A tyrosine projects from a helix near the start of the target, a JAB domain-containing protein from Cytophagales. Hydrophobic and basic residues surround it, and a 67-residue minibinder lays two helices across this surface. Every structure and outcome here comes from computation, and none has been measured.

Target sequence: MKISFYRWLCLTIGLRRRGKGIRESGAFLIGKVGSTRISKIIFYDELDPNAFKSGIIELEGLGHGKLAEMLKNFRGEVLADIHTHPIGCSTRQSDSDRRHPMVRLKGHIAFIAPDFALNKFLMPKDCSAYLYEGSFKWRTLYDRDFPLKVVIV

Starting binder: MASIDKEILRLLEEMVAAALLVSNVTEEEDEMIEELTHLLFKGTPEEREEAKKKMREFIEKLRAKSQ

Co-folded model of the target and the binder:
């Protein structure tokens, strides 16, 4: 997957502002159908205003319906998701993260960003990446297989 | 990434801030922002100055739209 520097700033600044330095935040990373380029960010609170008030980010039926409508209008599909972890915590998936995939499709990629995305110079390599293999099984993607690059187009 | 001109980074941060305030940035507006960003990094000196001017104008347009 590739993301423009402008879009990467939209994501990281958006996560940071939503996290307020005290809470986790997250978003869907969207591309046009058949593309591996991220061209739209949908933050979870755009789908559910209460998405970040608990320690667990979950979407209910209305949030899924709104996502489906936005994807249809954009002619897009979900390429990945990202959420943040607290300051000083690892970016390893928790048991809860593994049991609650945002997208239950084999090949879905989840990113975890450190330190509530507070680092102004946060880059994709500072995140952990996980591949969903179905049945709540995940595979860690390491540096050479890291699935996201920031590009200047 | 390569070294980033501080003025370009500050302008992009301002652009992002304006775009994040507006709930209805259109696909056409997004494409223009992406094109201007490309010119800021890859353009000739003349193209870069024109892109800065256009981006500042667009920031003001988005701020007005958010009100």
């Amino acid at each position: 997957m590739k993301i423009s520097f402008y879009r990467w700033l939209c994501l990281t600044i958006g996560l940071r502002r939503r996290g307020k330095g005290i809470r986790e935040s997250g978003a869907f990373l969207i591309g046009k159908v058949g593309s591996t380029r991220i061209s739209k960010i949908i933050f979870y609170d755009e789908l559910d205003p209460n998405a970040f008030k608990s320690g667990i980010i979950e979407l209910e039926g209305l949030g899924h319906g709104k996502l489906a409508e936005m994807l249809k209008n954009f002619r897009g599909e979900v390429l990945a998701d990202i959420h943040t972890h607290p300051i000083g915590c690892s970016t390893r998936q928790s048991d809860s993260d593994r049991r609650h995939p945002m997208v239950r499709l084999k090949g879905h990629i989840a990113f975890i960003a450190p330190d509530f995305a507070l680092n102004k110079f946060l880059m994709p390599k500072d995140c952990s990446a996980y591949l969903y293999e179905g049945s709540f099984k995940w595979r860690t993607l390491y540096d050479r297989d890291f699935p996201l690059k920031v590009v200047i187009v | 990434m390569a070294s980033i001109d501080k003025e370009i980074l500050r302008l992009l941060e301002e652009m992002v801030a304006a775009a994040l305030l507006v709930s209805n940035v259109t696909e056409e507006e997004d494409e223009m922002i992406e094109e201007l960003t490309h010119l800021l990094f890859k353009g000739t000196p003349e193209e870069r100055e024109e892109a800065k001017k256009k981006m500042r104008e667009f920031i003001e347009k988005l701020r007005a739209k958010s009100q």

The binder's first helix meets the target's Phe5, Tyr6 and Ile13, while its second runs past Tyr6 and Arg7 toward Ile152. Each design is compared with the parent, meaning the best design so far, which stays in place unless a new one improves on it.

## Ser23 to Gly

True or false: Ser23 to Gly strengthens binding to the target. False; predicted binding is essentially unchanged. Neither residue makes steady target contact from this loop between the binder's helices, which may explain the indifference, although binder Thr37 loses its packing against target Tyr6.

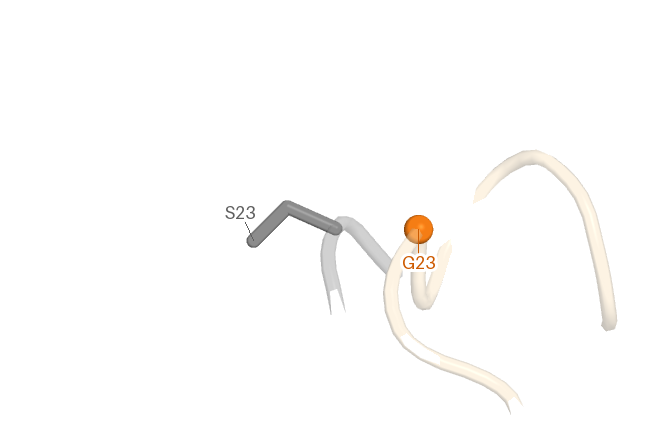
Ser23 to Gly, with the old side chain gray and the new orange; target residues, blue in close-ups, are too distant to appear. Only one of the repeated predictions is pictured each time, with dashes for its possible hydrogen bonds; some don't hold up in repeat predictions, and the text doesn't count them.

## Lys42 to Gln

Is binding enhanced by Lys42 to Gln? No, the prediction is that it diminishes. Both side chains rest against target Ile152 from the second helix. Binder His38 loses its hydrogen bond to the backbone of target Val153, but the contacts give no clear cause.

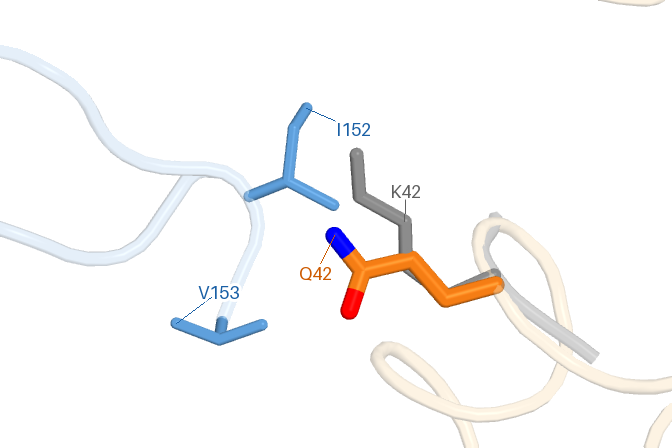
Lys42 to Gln beside target Ile152 and Val153.

## Glu27 to Asp

Does Glu27 to Asp weaken the interaction? Yes, the modelled interaction weakens. The shorter acid still touches target Phe74 from the second helix, but its salt bridge moves from target Lys32 to Lys40. Binder Asp30 gains a hydrogen bond to target Tyr6 while binder His38 loses its own, so the cost may lie in this wider rearrangement.

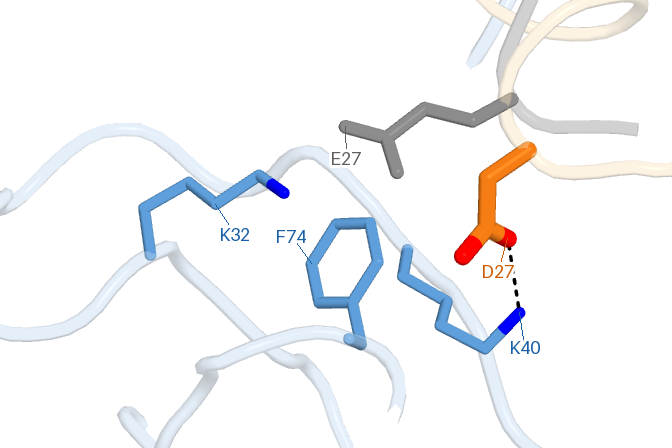
Glu27 to Asp with target Lys32, Lys40 and Phe74.

## Ala17 to Tyr

Does the Ala17 to Tyr variant hold the target more tightly? Seemingly yes, by prediction, and it becomes the parent. Alanine on the first helix only grazes target Arg17, whereas tyrosine packs against target Ile13. Covering that hydrophobic surface probably outweighs losing binder Glu13's salt bridge to target Lys120 and binder His38's hydrogen bond.

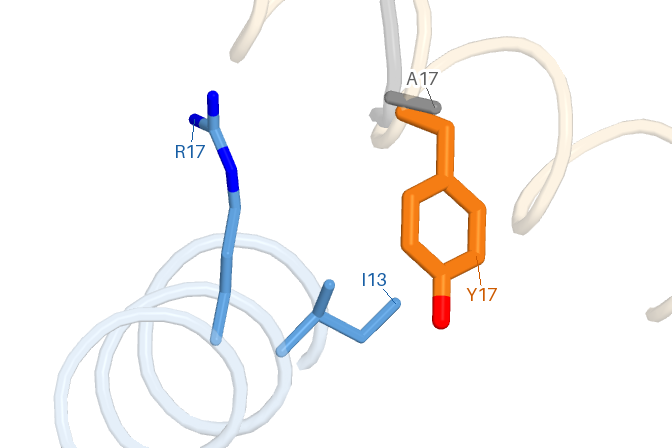
Ala17 to Tyr with target Ile13 and Arg17.

## Val16 to Trp

Is Val16 to Trp an upgrade? No, it is a large predicted downgrade, with no reliable placement of the binder. Valine on the first helix nestles among the target's Tyr6, Leu9, Cys10 and Ile13. So enclosed a spot probably lacks room for tryptophan's double ring.

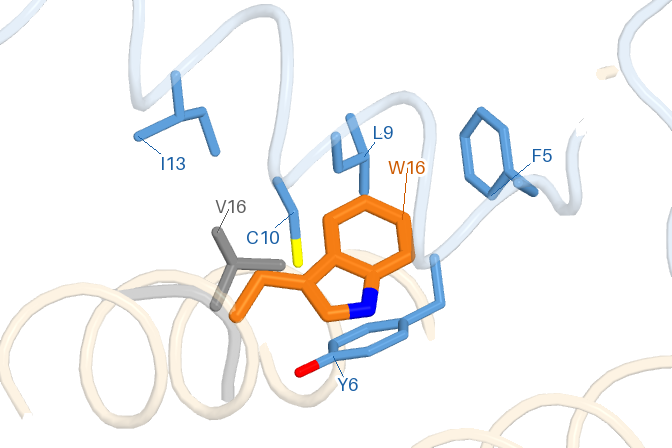
Val16 to Trp, overlaid on the parent's pose, with target Phe5, Tyr6, Leu9, Cys10 and Ile13.

## Leu12 to Val

True or false: Leu12 to Val strengthens binding. False; predicted binding gets much weaker. Valine still touches target Phe5 from the first helix, and only binder Glu27's packing on target Phe74 disappears. That hardly explains so large a drop, though valine's shorter reach and lower helix preference could contribute.

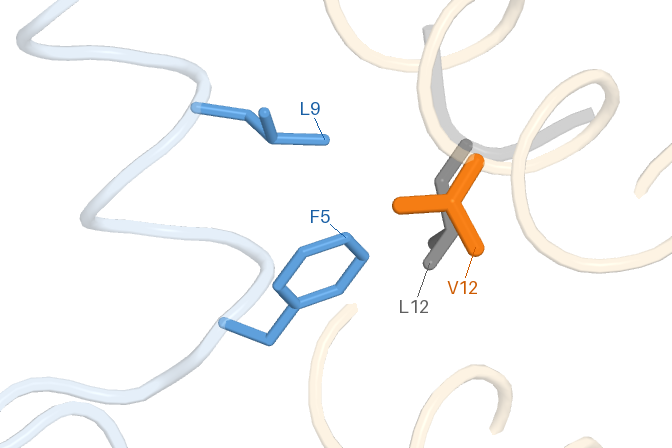
Leu12 to Val with target Phe5 and Leu9.

## Met1 to Phe

Is binding enhanced by Met1 to Phe? Yes, it is computed to be enhanced, and this design becomes the parent. The parent's methionine, at the binder's tip, has no steady contact, while phenylalanine lies against target Met123, a natural partner for an aromatic ring. Binder Glu13 also regains its salt bridge to target Lys120, and either change could help.

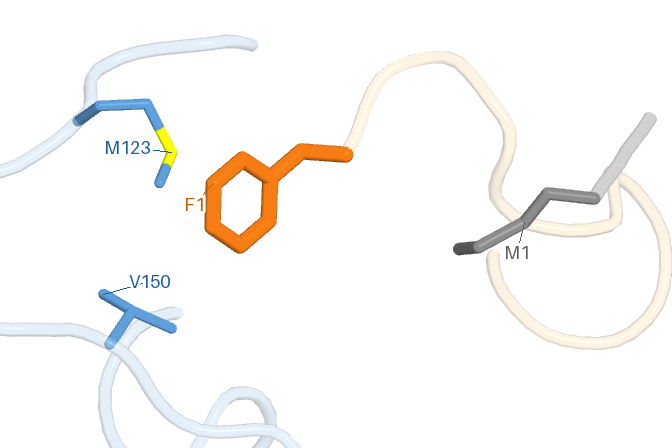
Met1 to Phe, with the old binder overlaid on the new pose, near target Met123 and Val150.

## Leu12 to Ile, Asp30 to Glu, Glu34 to Val

Do Leu12 to Ile, Asp30 to Glu and Glu34 to Val together weaken the interaction? Yes, severely in the prediction, which finds no dependable pose. In the parent, Leu12 covers target Phe5, both acids pair with target Arg7, and Glu34 also hydrogen-bonds to target Ser4 and packs on Tyr6. Valine cannot make those polar links, but no single mutation can be blamed.

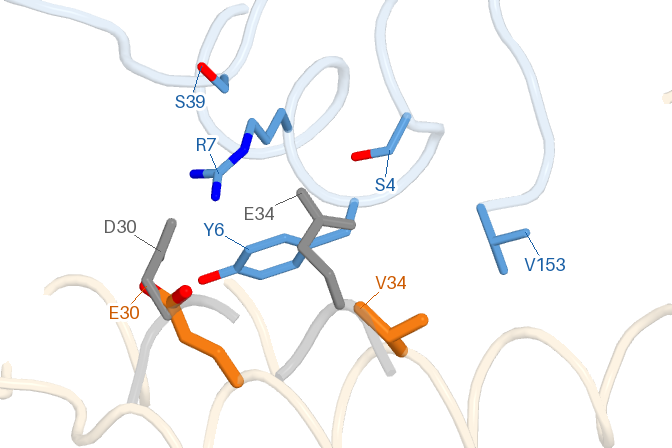
Glu34 to Val and Asp30 to Glu near target Ser4, Tyr6 and Arg7.

## Glu34 to Leu

Does the Glu34 to Leu variant hold the target more tightly? Seemingly not; its modelled grip loosens. Leucine keeps the second helix's packing against target Tyr6 but gives up the hydrogen bond to Ser4 and the salt bridge to Arg7. Glutamate's charged end therefore appears to matter.

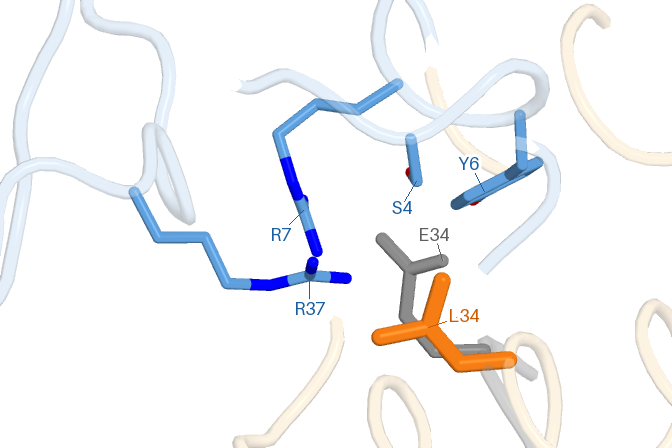
Glu34 to Leu with target Ser4, Tyr6, Arg7 and Arg37.

## Phe1 to Trp

Is Phe1 to Trp an upgrade? No, the prediction makes it more of a sidegrade. Tryptophan loses phenylalanine's contact with target Met123 and finds no steady replacement. That contact alone, then, probably does not account for the earlier gain at the binder's tip.

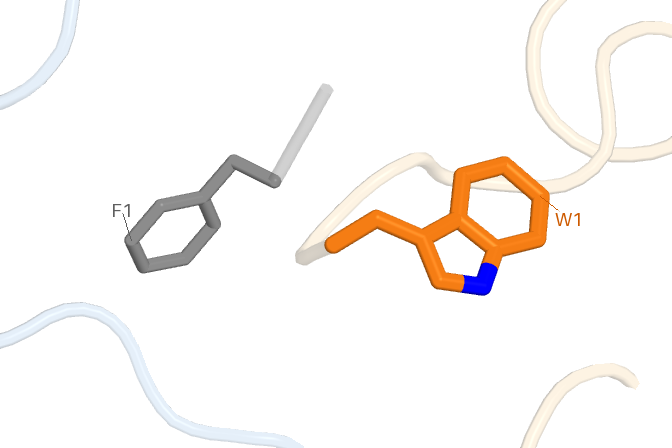
Phe1 to Trp, with the old binder overlaid on the new pose and no target residue near enough to draw.

## Ile4 to Tyr, Glu34 to Arg, Thr37 to Leu

True or false: Ile4 to Tyr, Glu34 to Arg and Thr37 to Leu together strengthen binding. False; computed binding gets weaker. Position 4, in the binder's opening loop, trades target Phe5 for Ile152, and position 37 stays on target Tyr6. Arg34 loses glutamate's contacts and sits near target Arg37, making repulsion a plausible but unisolated cause. Binder Leu12 and Met15 gain packing, while binder Phe1, Leu9 and Glu13 lose their partners.

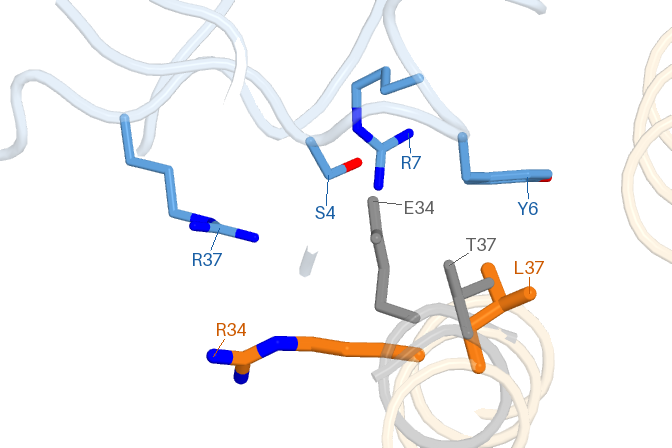
Glu34 to Arg and Thr37 to Leu with target Ser4, Tyr6, Arg7 and Arg37.

## Leu9 to Glu, Leu12 to Trp, Ile33 to Val

Is binding enhanced by combining Leu9 to Glu, Leu12 to Trp and Ile33 to Val? No, it is predicted to be greatly diminished, and the pose becomes uncertain. The parent's two leucines cover target Phe5, and its Ile33 meets target Tyr6. Added charge, excess bulk or shortened reach could each spoil this hydrophobic fit.

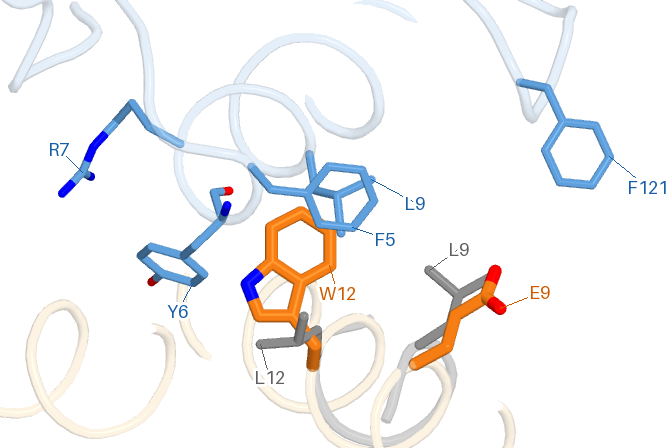
Leu12 to Trp and Leu9 to Glu, overlaid on the parent's pose, near target Phe5, Tyr6, Leu9 and Phe121.

## His38 to Arg, Phe41 to Leu, Lys42 to Gln

Do His38 to Arg, Phe41 to Leu and Lys42 to Gln weaken the interaction? No, the modelled interaction tightens, and all three pass into the new parent. Along the second helix, Arg38 keeps the contact with target Val153, and Leu41 those with Phe5 and Ile152. Gln42 packs against target Ile152, which the parent's lysine only brushes. Yet that mutation alone hurt an earlier parent, so the credit belongs to the group, and the contacts explain little.

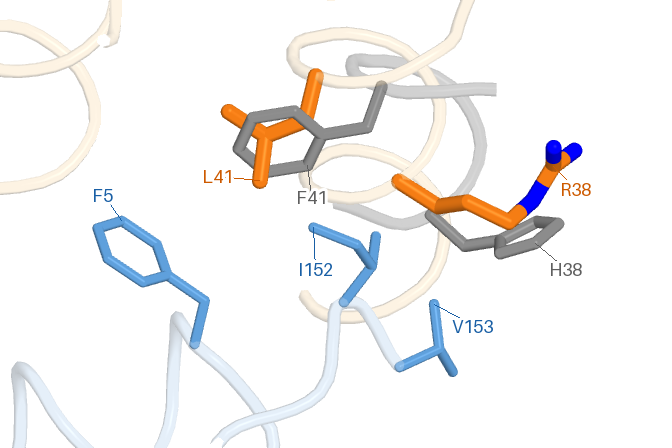
Phe41 to Leu and His38 to Arg with target Phe5, Ile152 and Val153.

## Gln42 to Val

Does the Gln42 to Val variant hold the target more tightly? Seemingly not; its predicted grip stays similar. Valine leans on target Ile152 as glutamine does, suggesting that glutamine's polar end is dispensable here.

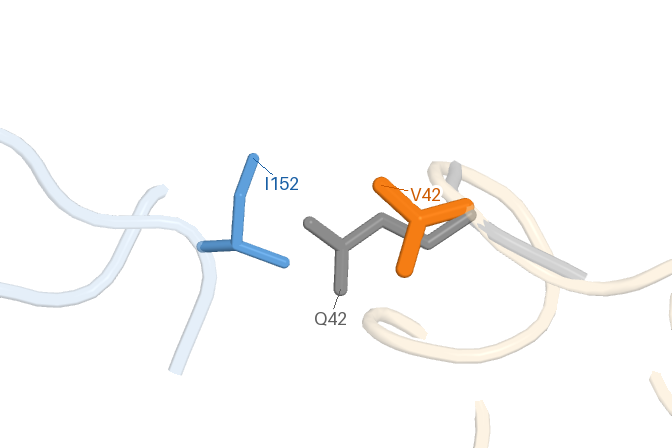
Gln42 to Val beside target Ile152.

## Glu34 to Lys

Is Glu34 to Lys an upgrade? No, it is a steep computed downgrade that leaves no trustworthy pose. The mutation removes the acid serving target Ser4 and Arg7 and puts a positive charge near target Arg7 and Arg37. Together with the leucine result, this suggests that the position needs its negative charge.

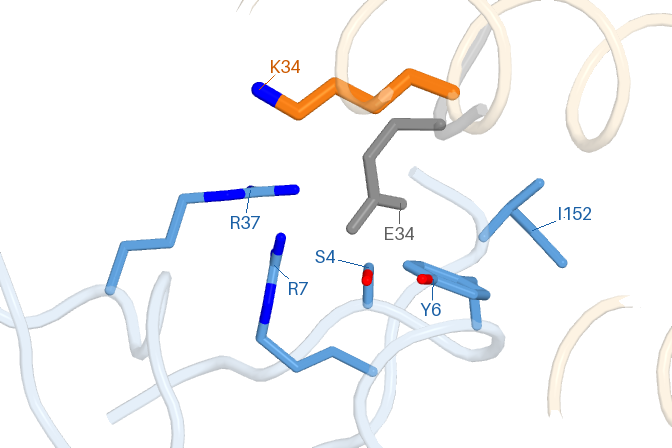
Glu34 to Lys near target Ser4, Tyr6, Arg7 and Arg37.

## Leu20 to Glu, Glu27 to Pro, Gln42 to Arg

True or false: Leu20 to Glu, Glu27 to Pro and Gln42 to Arg together strengthen binding. False; expected binding is essentially unchanged. On the first helix, Glu20 exchanges packing on target Ile13 for salt bridges to Arg17 and Arg18. Pro27 gives up target Lys32 and Phe74, Arg42 stays on target Ile152, and binder Met15 reaches target Tyr6. Gains and losses may cancel.

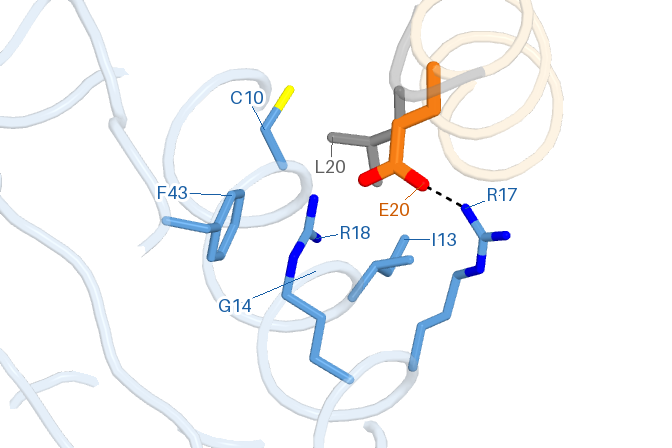
Leu20 to Glu near target Ile13, Arg17 and Arg18.

## Ile4 to Val, Leu20 to Glu, Leu41 to Lys

Is binding enhanced by Ile4 to Val, Leu20 to Glu and Leu41 to Lys? No, predicted binding falls sharply, with no convincing pose. In the parent, Ile4 touches target Phe5, Leu20 touches Ile13, and Leu41 spans Phe5 and Ile152. Glu20 is tolerated in the previous combination, so suspicion falls on the other two, especially lysine's charge between hydrophobic residues.

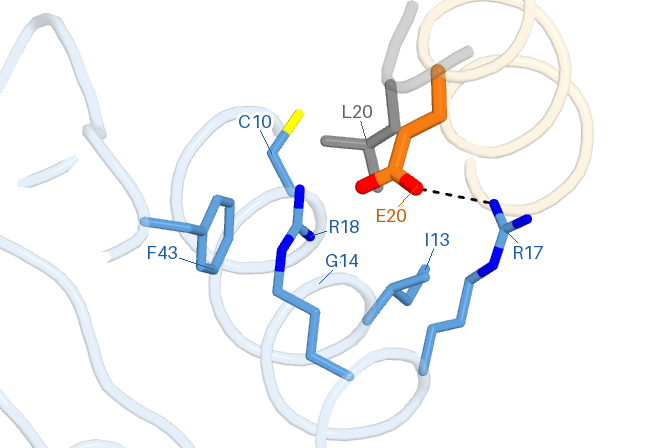
Leu20 to Glu with target Cys10, Ile13, Arg17 and Arg18.

## Leu9 to Met

Does Leu9 to Met weaken the interaction? No, the modelled interaction is essentially unaffected. Methionine on the first helix keeps the contact with target Phe5 and also reaches the target's own Leu9. One flexible hydrophobic side chain seems to stand in for another.

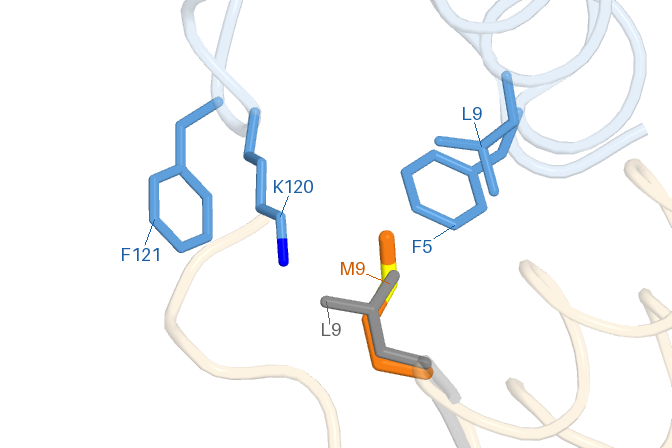
Leu9 to Met with target Phe5, Leu9, Lys120 and Phe121.

## What the target wants

The best design carries Met1 to Phe, Ala17 to Tyr, His38 to Arg, Phe41 to Leu and Lys42 to Gln. It is predicted to bind far better than the starting binder, with a confidently modelled interface.

Its sequence: FASIDKEILRLLEEMVYAALLVSNVTEEEDEMIEELTRLLLQGTPEEREEAKKKMREFIEKLRAKSQ

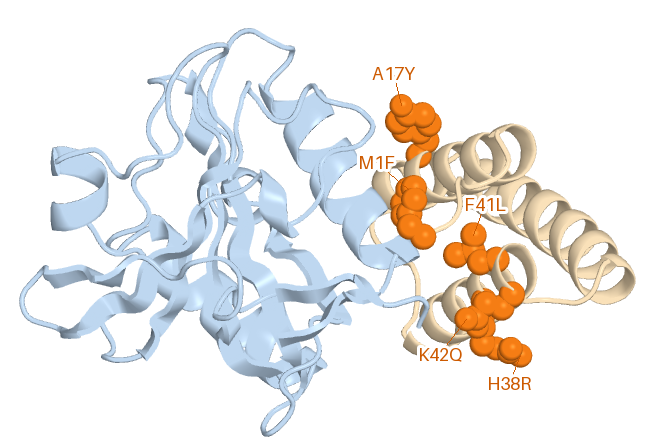
The whole final complex, with the target pale blue, the binder pale orange and side chains differing from the start as orange spheres.

The predictions favor hydrophobic side chains at binder positions 4, 9, 12 and 41 around target Phe5, with leucine at 12. They favor a compact valine at 16, tyrosine at 17 against target Ile13 and Arg17, and retention of Ile33 and Thr37 over target Tyr6. Among polar contacts, binder Glu34 has the clearest support, meeting target Ser4 and, alongside binder Asp30, target Arg7.

The edges appear more forgiving. Binder position 1 takes either aromatic tried, though Phe1 has no steady contact in the final model. Positions 23 and 42 accept some variety, and glutamate is preferred to aspartate at 27. The predictions warn against great bulk at 16, shortening Leu12, a hydrophobic or positive residue at 34 and, less certainly, charges beside target Phe5.